The target is a zinc ribbon domain-containing protein from the Asgard group.

Target sequence, possibly a single domain: MDCPVCGRPIIENGEYCKYHDEANSNLYSSYEEWKKALPISWIEYLIEVEERKETGKWVKELIEYFRTIKSL

Starting nanobody, numbered sequentially along the chain: QVQLQESGGGLVQAGGSLRLSCAASGTTSKISSGGWYRQAPGKERELVAGISLLGTTEYADSVKSRFTISRDNAKNTVYLQMNSLKPEDTAVYYCAARRIGDLPLLYWGQGTQVTVSS

Here is the predicted structure of the unmutated complex.
Amino acid sequence: MDCPVCGRPIIENGEYCKYHDEANSNLYSSYEEWKKALPISWIEYLIEVEERKETGKWVKELIEYFRTIKSL
Amino acid sequence: QVQLQESGGGLVQAGGSLRLSCAASGTTSKISSGGWYRQAPGKERELVAGISLLGTTEYADSVKSRFTISRDNAKNTVYLQMNSLKPEDTAVYYCAARRIGDLPLLYWGQGTQVTVSS
Repeated sequence: MDCPVCGRPIIENGEYCKYHDEANSNLYSSYEEWKKALPISWIEYLIEVEERKETGKWVKELIEYFRTIKSL
Repeated sequence: QVQLQESGGGLVQAGGSLRLSCAASGTTSKISSGGWYRQAPGKERELVAGISLLGTTEYADSVKSRFTISRDNAKNTVYLQMNSLKPEDTAVYYCAARRIGDLPLLYWGQGTQVTVSS
């Protein structure tokens, strides 16, 4: 099975390759931390993460993928 | 850099009202999320109310229905309307905000004293 974001092999029992799987895990755990300090919706969070220049390429690719599947 | 300036604190009798303002200034001072924390003597700082860029709000249980958070994006300002004040609301109130593009960095004001006398 190929990663839906990039076409690399998917990790065992996963949805993504190892790079996008790690990016996905980091994206969700960072969201939980951001919510603790001040309110922010998932959509607002993704927009703000994508705007950061420090955000890695794999995270940006994953966010773009989420837009293509219309879950956002 | 964002600088936050609180105003509107002071001394008020129980049952009274105050309105706190937090104005953000500096280069590219657009706030994403903003809010208010408070710290009473001997207690940890706690979130009182917060508001996201698109208007999602959150309130501490102890202030629900009495406090209202709002924002004016044109003025880059967050407000806290505090009604039906109780002596237990006595604390230093701190503005907190995130700037678009600087996440996860959280900016803090210097604090404003609110004292509610019985």

All structures and binding effects described here were predicted by computation, not measured.

## Step 1: Gly101Arg

Gly101Arg, in the binder's CDR3, left predicted binding about the same. Glycine had only grazed target Arg52, and arginine made similarly marginal contact with target Glu51 and Arg52, forming no steady salt bridge. The starting design remained the running best.

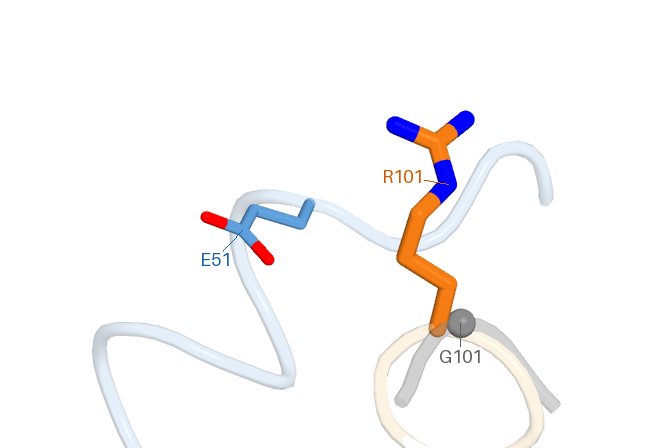
Gly101Arg near target Glu51, with the old residue in gray, the new in orange and the target's in blue. Throughout, dashed lines are the polar contacts of just the one model drawn; some don't hold up in repeat predictions, and the text doesn't count them.

## Step 2: Ser32Leu

Ser32Leu, in CDR1, was expected to enhance affinity and gave a new running best. Serine had hydrogen-bonded to target Glu48, whereas leucine lay against both Ile40 and Glu48. Covering the nonpolar isoleucine and the glutamate's carbon stem probably outweighed the lost bond.

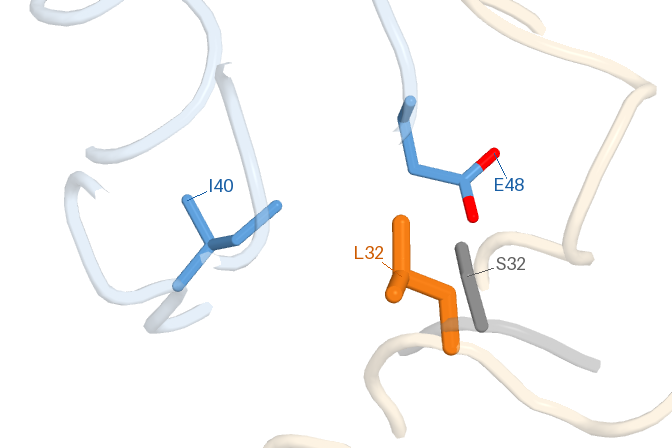
Ser32Leu with target Ile40 and Glu48.

## Step 3: Ser52Gln

With Ser52Gln in CDR2, the nanobody was predicted to bind far worse. Serine had hydrogen-bonded to target Glu44, and the variant could not be placed reliably on the target. Glutamine can also donate hydrogen bonds, but may have been too long here. Ser52 stayed.

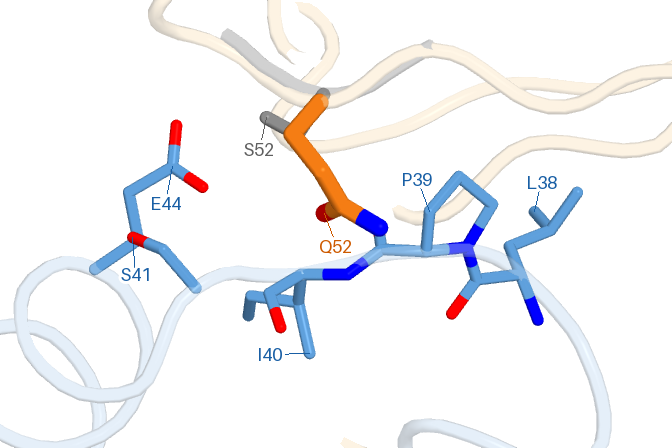
Ser52Gln overlaid on the earlier pose, with target Leu38 through Ser41 and Glu44.

## Step 4: Arg99Phe and Gly101Arg

Together, the CDR3 changes Arg99Phe and Gly101Arg improved predicted binding, and both entered the running best. Arg99 had made no consistent contact, and phenylalanine only brushed target Glu48. Arg101 kept the backbone hydrogen bond that glycine by now made to Glu48, and added packing and a salt bridge with target Glu51. Binder Leu103 shifted from target Trp34 and Glu48 to Glu54, while binder Arg98 and Pro104 settled against Trp34.

A positive charge plausibly suited this acidic helix, but Gly101Arg alone had been neutral in the starting design, so neither change could take sole credit.

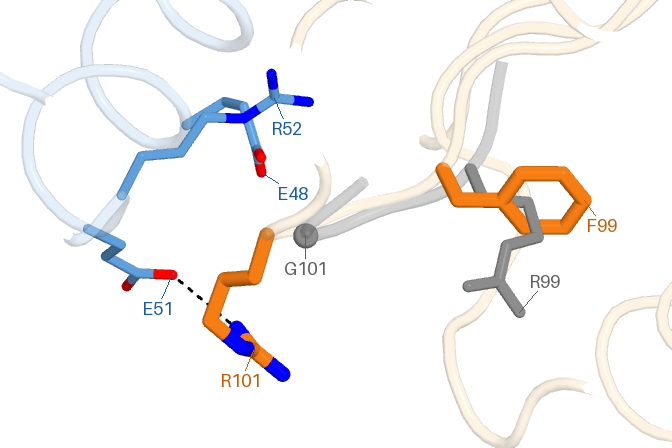
Arg99Phe and Gly101Arg with target Glu48, Glu51 and Arg52.

## Step 5: Arg98Gly

Arg98Gly, in CDR3, was expected to reduce affinity sharply and was dropped. Arginine had rested against target Trp34 and hydrogen-bonded to its backbone; glycine scarcely reached Trp34 or Leu38. Binder Leu103 moved from target Glu54 back to Trp34, and binder Arg101 lost its packing against Glu51. The long side chain at 98 seemed to anchor the loop.

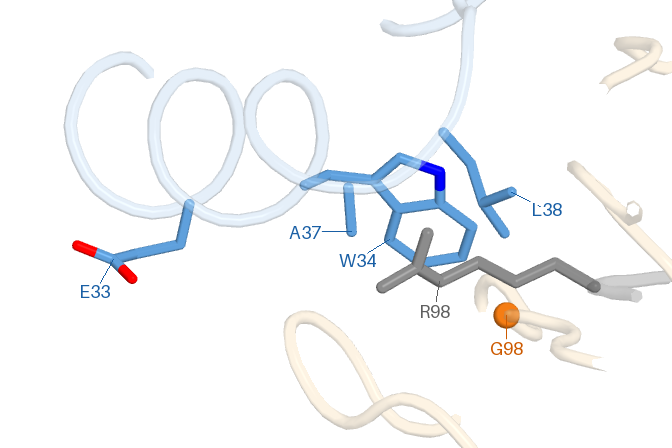
Arg98Gly with target Glu33, Trp34, Ala37 and Leu38.

## Step 6: Gly34Pro and Ser52Asn

Pairing Gly34Pro in CDR1 with Ser52Asn greatly reduced predicted binding, and neither was kept. Binder Gly34 had lightly touched target Leu38, and Ser52 had bonded to Glu44. No dependable complex emerged for the variant. Proline may have strained the backbone, or asparagine may have fitted poorly beside Glu44.

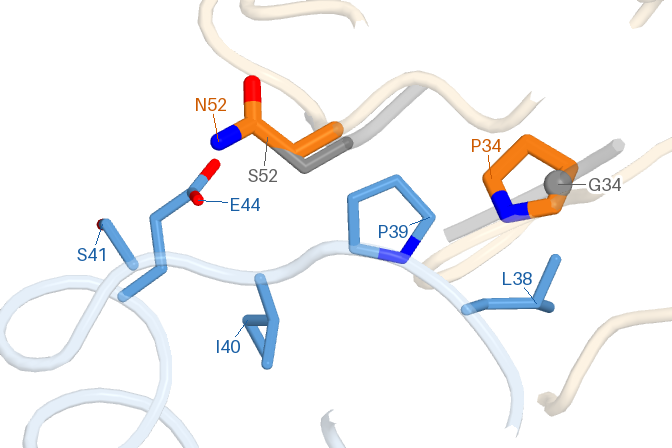
Gly34Pro and Ser52Asn overlaid on the earlier pose, with target Leu38 through Ser41 and Glu44.

## Step 7: Leu32Trp

The Leu32Trp variant was expected to be a much weaker binder. Tryptophan retained leucine's contacts with target Trp34, Ile40 and Glu48, and also reached Glu44 and Tyr45. However, the binder lost the hydrogen bond from Ser33 to the target's Pro39 backbone, Arg98's packing against Trp34, and Arg101's backbone bond to Glu48. The large ring apparently gained surface by displacing its neighbours, and leucine was retained.

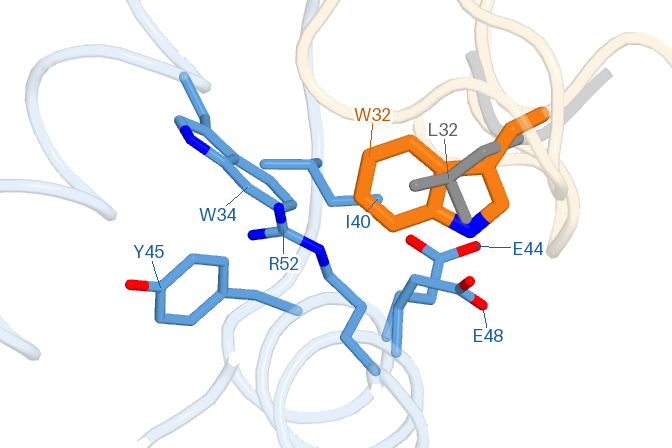
Leu32Trp with target Trp34, Ile40, Glu44, Tyr45, Glu48 and Arg52.

## Step 8: Leu54Pro and Leu103Lys

Leu54Pro in CDR2 and Leu103Lys in CDR3 were jointly expected to hurt badly and were discarded. Leu54 had met target Glu44 through packing and a backbone hydrogen bond, while Leu103 had leaned on target Glu54. The variant's placement was uncertain. Proline lacks the amide hydrogen needed for that bond, a plausible cause, although lysine may also have contributed.

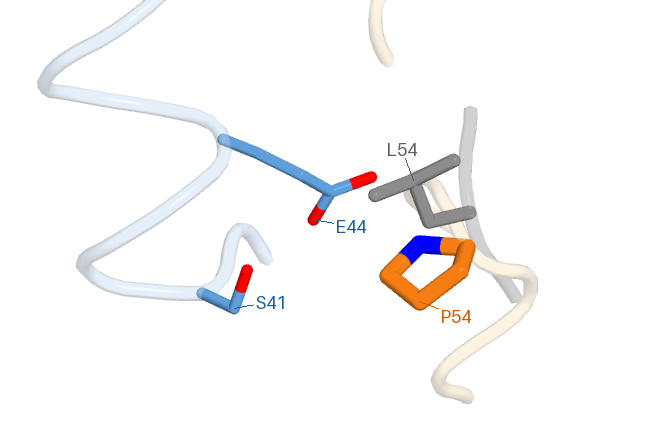
Leu54Pro overlaid on the earlier pose, with target Ser41 and Glu44.

## Step 9: Gly34Phe and Leu103Arg

Predicted binding was essentially unchanged by Gly34Phe with Leu103Arg, so the running best stood. Phenylalanine, like glycine, only skimmed target Leu38. Arg103 gave up leucine's packing against target Glu54 for a faint contact with Arg52. Binder Arg101 gained a salt bridge to target Glu48, perhaps offsetting the loss of Arg98's hydrogen bond and Pro104's packing at target Trp34.

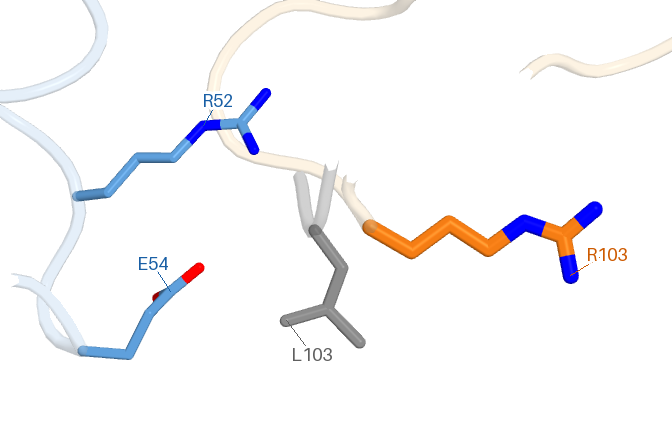
Leu103Arg with target Arg52 and Glu54.

## Step 10: Leu103Thr and Pro104Thr

Leu103Thr and Pro104Thr, both in CDR3, made little difference to predicted binding and were not carried forward. Position 103 moved from target Glu54 onto Trp34 and Glu48, while position 104 left Trp34 and hardly reached Arg52. Binder Ile100 gained packing against Glu48, and Arg101 lost it against Glu51. The gains and losses may have cancelled.

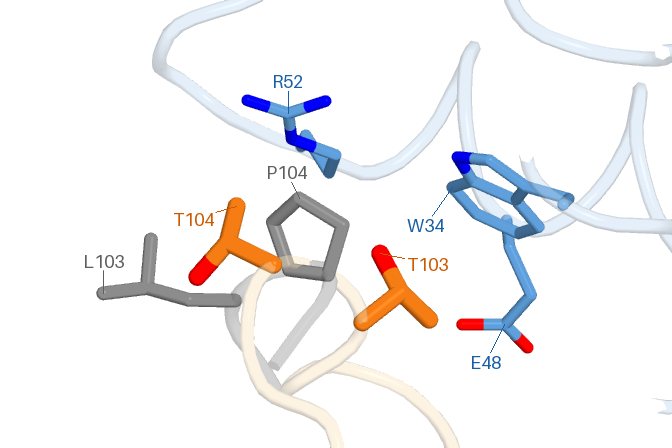
Leu103Thr and Pro104Thr with target Trp34, Glu48 and Arg52, the old binder overlaid on the new pose.

## Step 11: Gly50Ser

Gly50Ser, in CDR2, was expected to reduce affinity greatly and was set aside. Glycine had been in slight contact with target Pro39, and the serine variant had no trustworthy bound arrangement. So slight a contact did not explain the loss, though there may have been no room for a side chain.

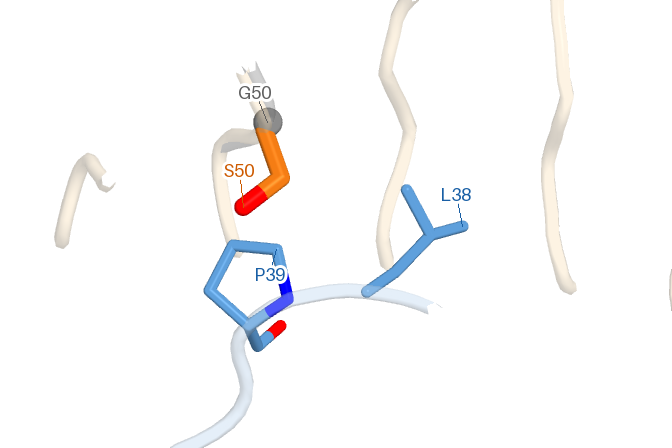
Gly50Ser overlaid on the earlier pose, with target Leu38 and Pro39.

## Step 12: Gly50Phe

The Gly50Phe variant was predicted to bind far worse. An aromatic ring can stack on proline, but no convincing complex showed it doing so at target Pro39. With both a small polar and a large nonpolar replacement disfavored, the site probably needed glycine's size or backbone freedom. Gly50 stayed.

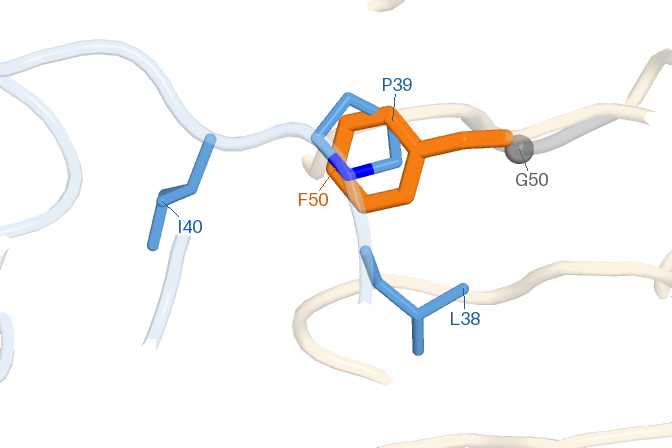
Gly50Phe overlaid on the earlier pose, with target Leu38, Pro39 and Ile40.

## Step 13: Gly34Phe and Ser52Phe

Combining Gly34Phe with Ser52Phe cut predicted binding steeply, and the pair was dropped. The new contacts could not be modelled with confidence. Because Phe34 had been tolerated in step 9, albeit with another partner, suspicion fell on Phe52, which is bulky and cannot reproduce serine's hydrogen bond to target Glu44.

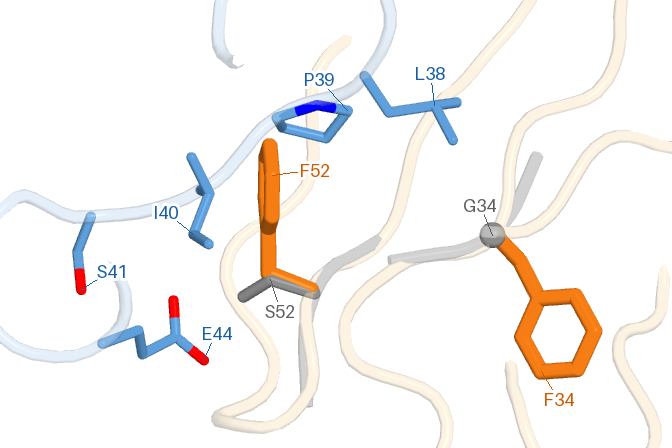
Gly34Phe and Ser52Phe overlaid on the earlier pose, with target Leu38 through Ser41 and Glu44.

## Step 14: Ser52His

On its own, Ser52His was expected to hurt severely and was not kept. Where serine had bonded to target Glu44, histidine yielded no well-defined binding mode. As with glutamine, the ability to hydrogen-bond seemed insufficient without serine's compactness.

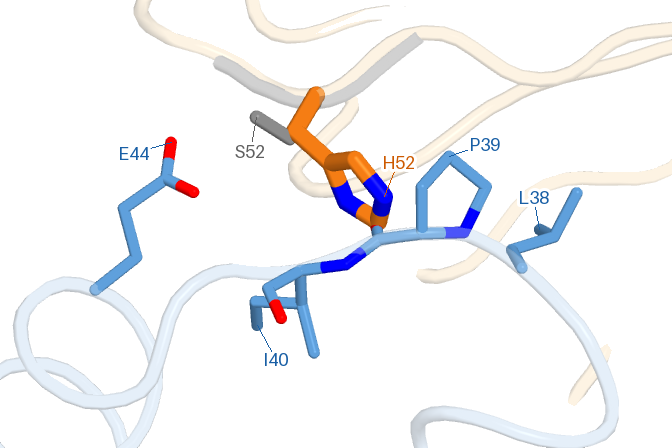
Ser52His overlaid on the earlier pose, with target Leu38, Pro39, Ile40 and Glu44.

## Step 15: Ser52Met and Leu106Phe

Ser52Met with the CDR3 change Leu106Phe was expected to give a far weaker binder, leaving the running best in place. Ser52 had bonded to target Glu44 and Leu106 had sat against Leu38; the variant's position was unresolved. Losing serine fitted the earlier pattern, but the effect of Phe106 could not be separated.

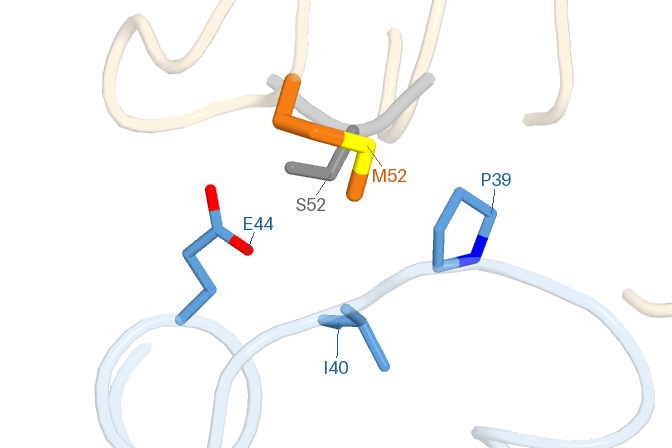
Ser52Met with target Pro39, Ile40 and Glu44.

## Step 16: Ser33Arg

After Ser33Arg, in CDR1, predicted binding was much reduced, and the change was discarded. Serine had nestled against target Leu38 and hydrogen-bonded to the Pro39 backbone. The variant found no reliable fit, possibly because arginine was too long for such a close approach to the target's main chain.

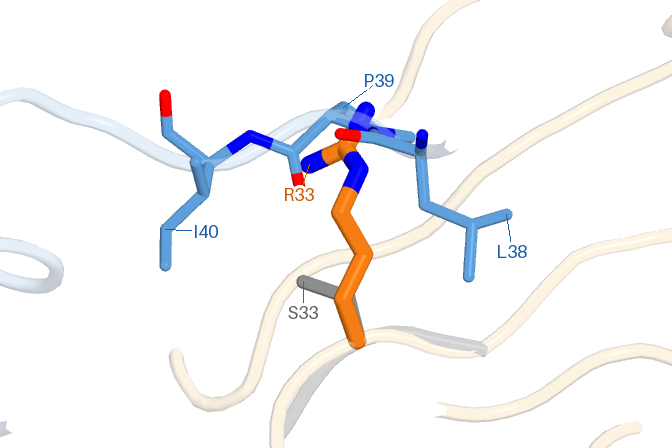
Ser33Arg overlaid on the earlier pose, with target Leu38, Pro39 and Ile40.

## Step 17: Leu103Ala

Leu103Ala was expected to help and joined the running best. Leucine had lain against target Glu54, whereas alanine tucked against Trp34 and Glu48 and made a backbone hydrogen bond to Glu48. The backbone of binder Asp102 also bonded to Glu48, although Arg101 lost its packing against target Glu51. The smaller side chain probably let the loop's main chain draw closer to the helix.

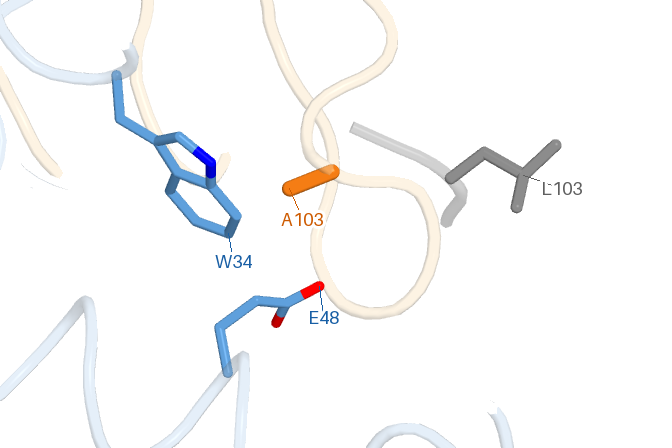
Leu103Ala with target Trp34 and Glu48, the old binder overlaid on the new pose.

## The final design

The overall best carried Ser32Leu, Arg99Phe, Gly101Arg and Leu103Ala. It was predicted to bind far better than the starting nanobody, with moderate confidence in the modelled interface.

Final sequence: QVQLQESGGGLVQAGGSLRLSCAASGTTSKILSGGWYRQAPGKERELVAGISLLGTTEYADSVKSRFTISRDNAKNTVYLQMNSLKPEDTAVYYCAARFIRDAPLLYWGQGTQVTVSS

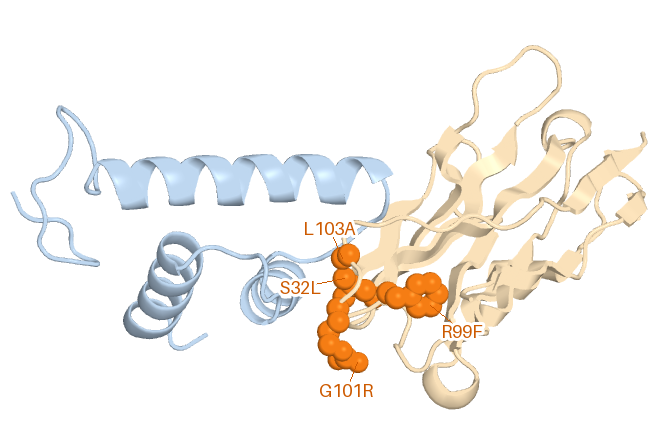
The final complex, with the target in pale blue, the binder in pale orange and the side chains that differ from the start as orange spheres.

## What this target wants from a binder

The predictions favored covering the target's nonpolar stretch of Trp34, Leu38, Pro39 and Ile40 while hydrogen-bonding to the backbone there. Binder position 32 did best with a medium hydrophobic side chain, leucine surpassing both serine and tryptophan. A small serine at 33 and a long arginine at 98 each combined packing with bonds to the target's main chain. In support, binder Tyr37 bonded to the Ala37 backbone, and binder Glu58, Pro104 and Leu106 covered Pro39, Trp34 and Leu38, respectively, though none was tested alone.

Along the target's acidic helix, the predictions favored close approach by the binder's backbone. Target Glu44 was held by binder Ser52 and the main chain of Leu53 and Leu54. Target Glu48 was held by the main chain of binder residues 101 to 103, with a small alanine preferred at 103. Phe99 and Arg101 were favored as a pair.

The predictions argued against larger residues at Gly50 or Ser52, very bulky ones at 32 or 33, and removing the Arg98 side chain. Proline at binder position 34 or 54 was also suspect, although each was tried only alongside another change.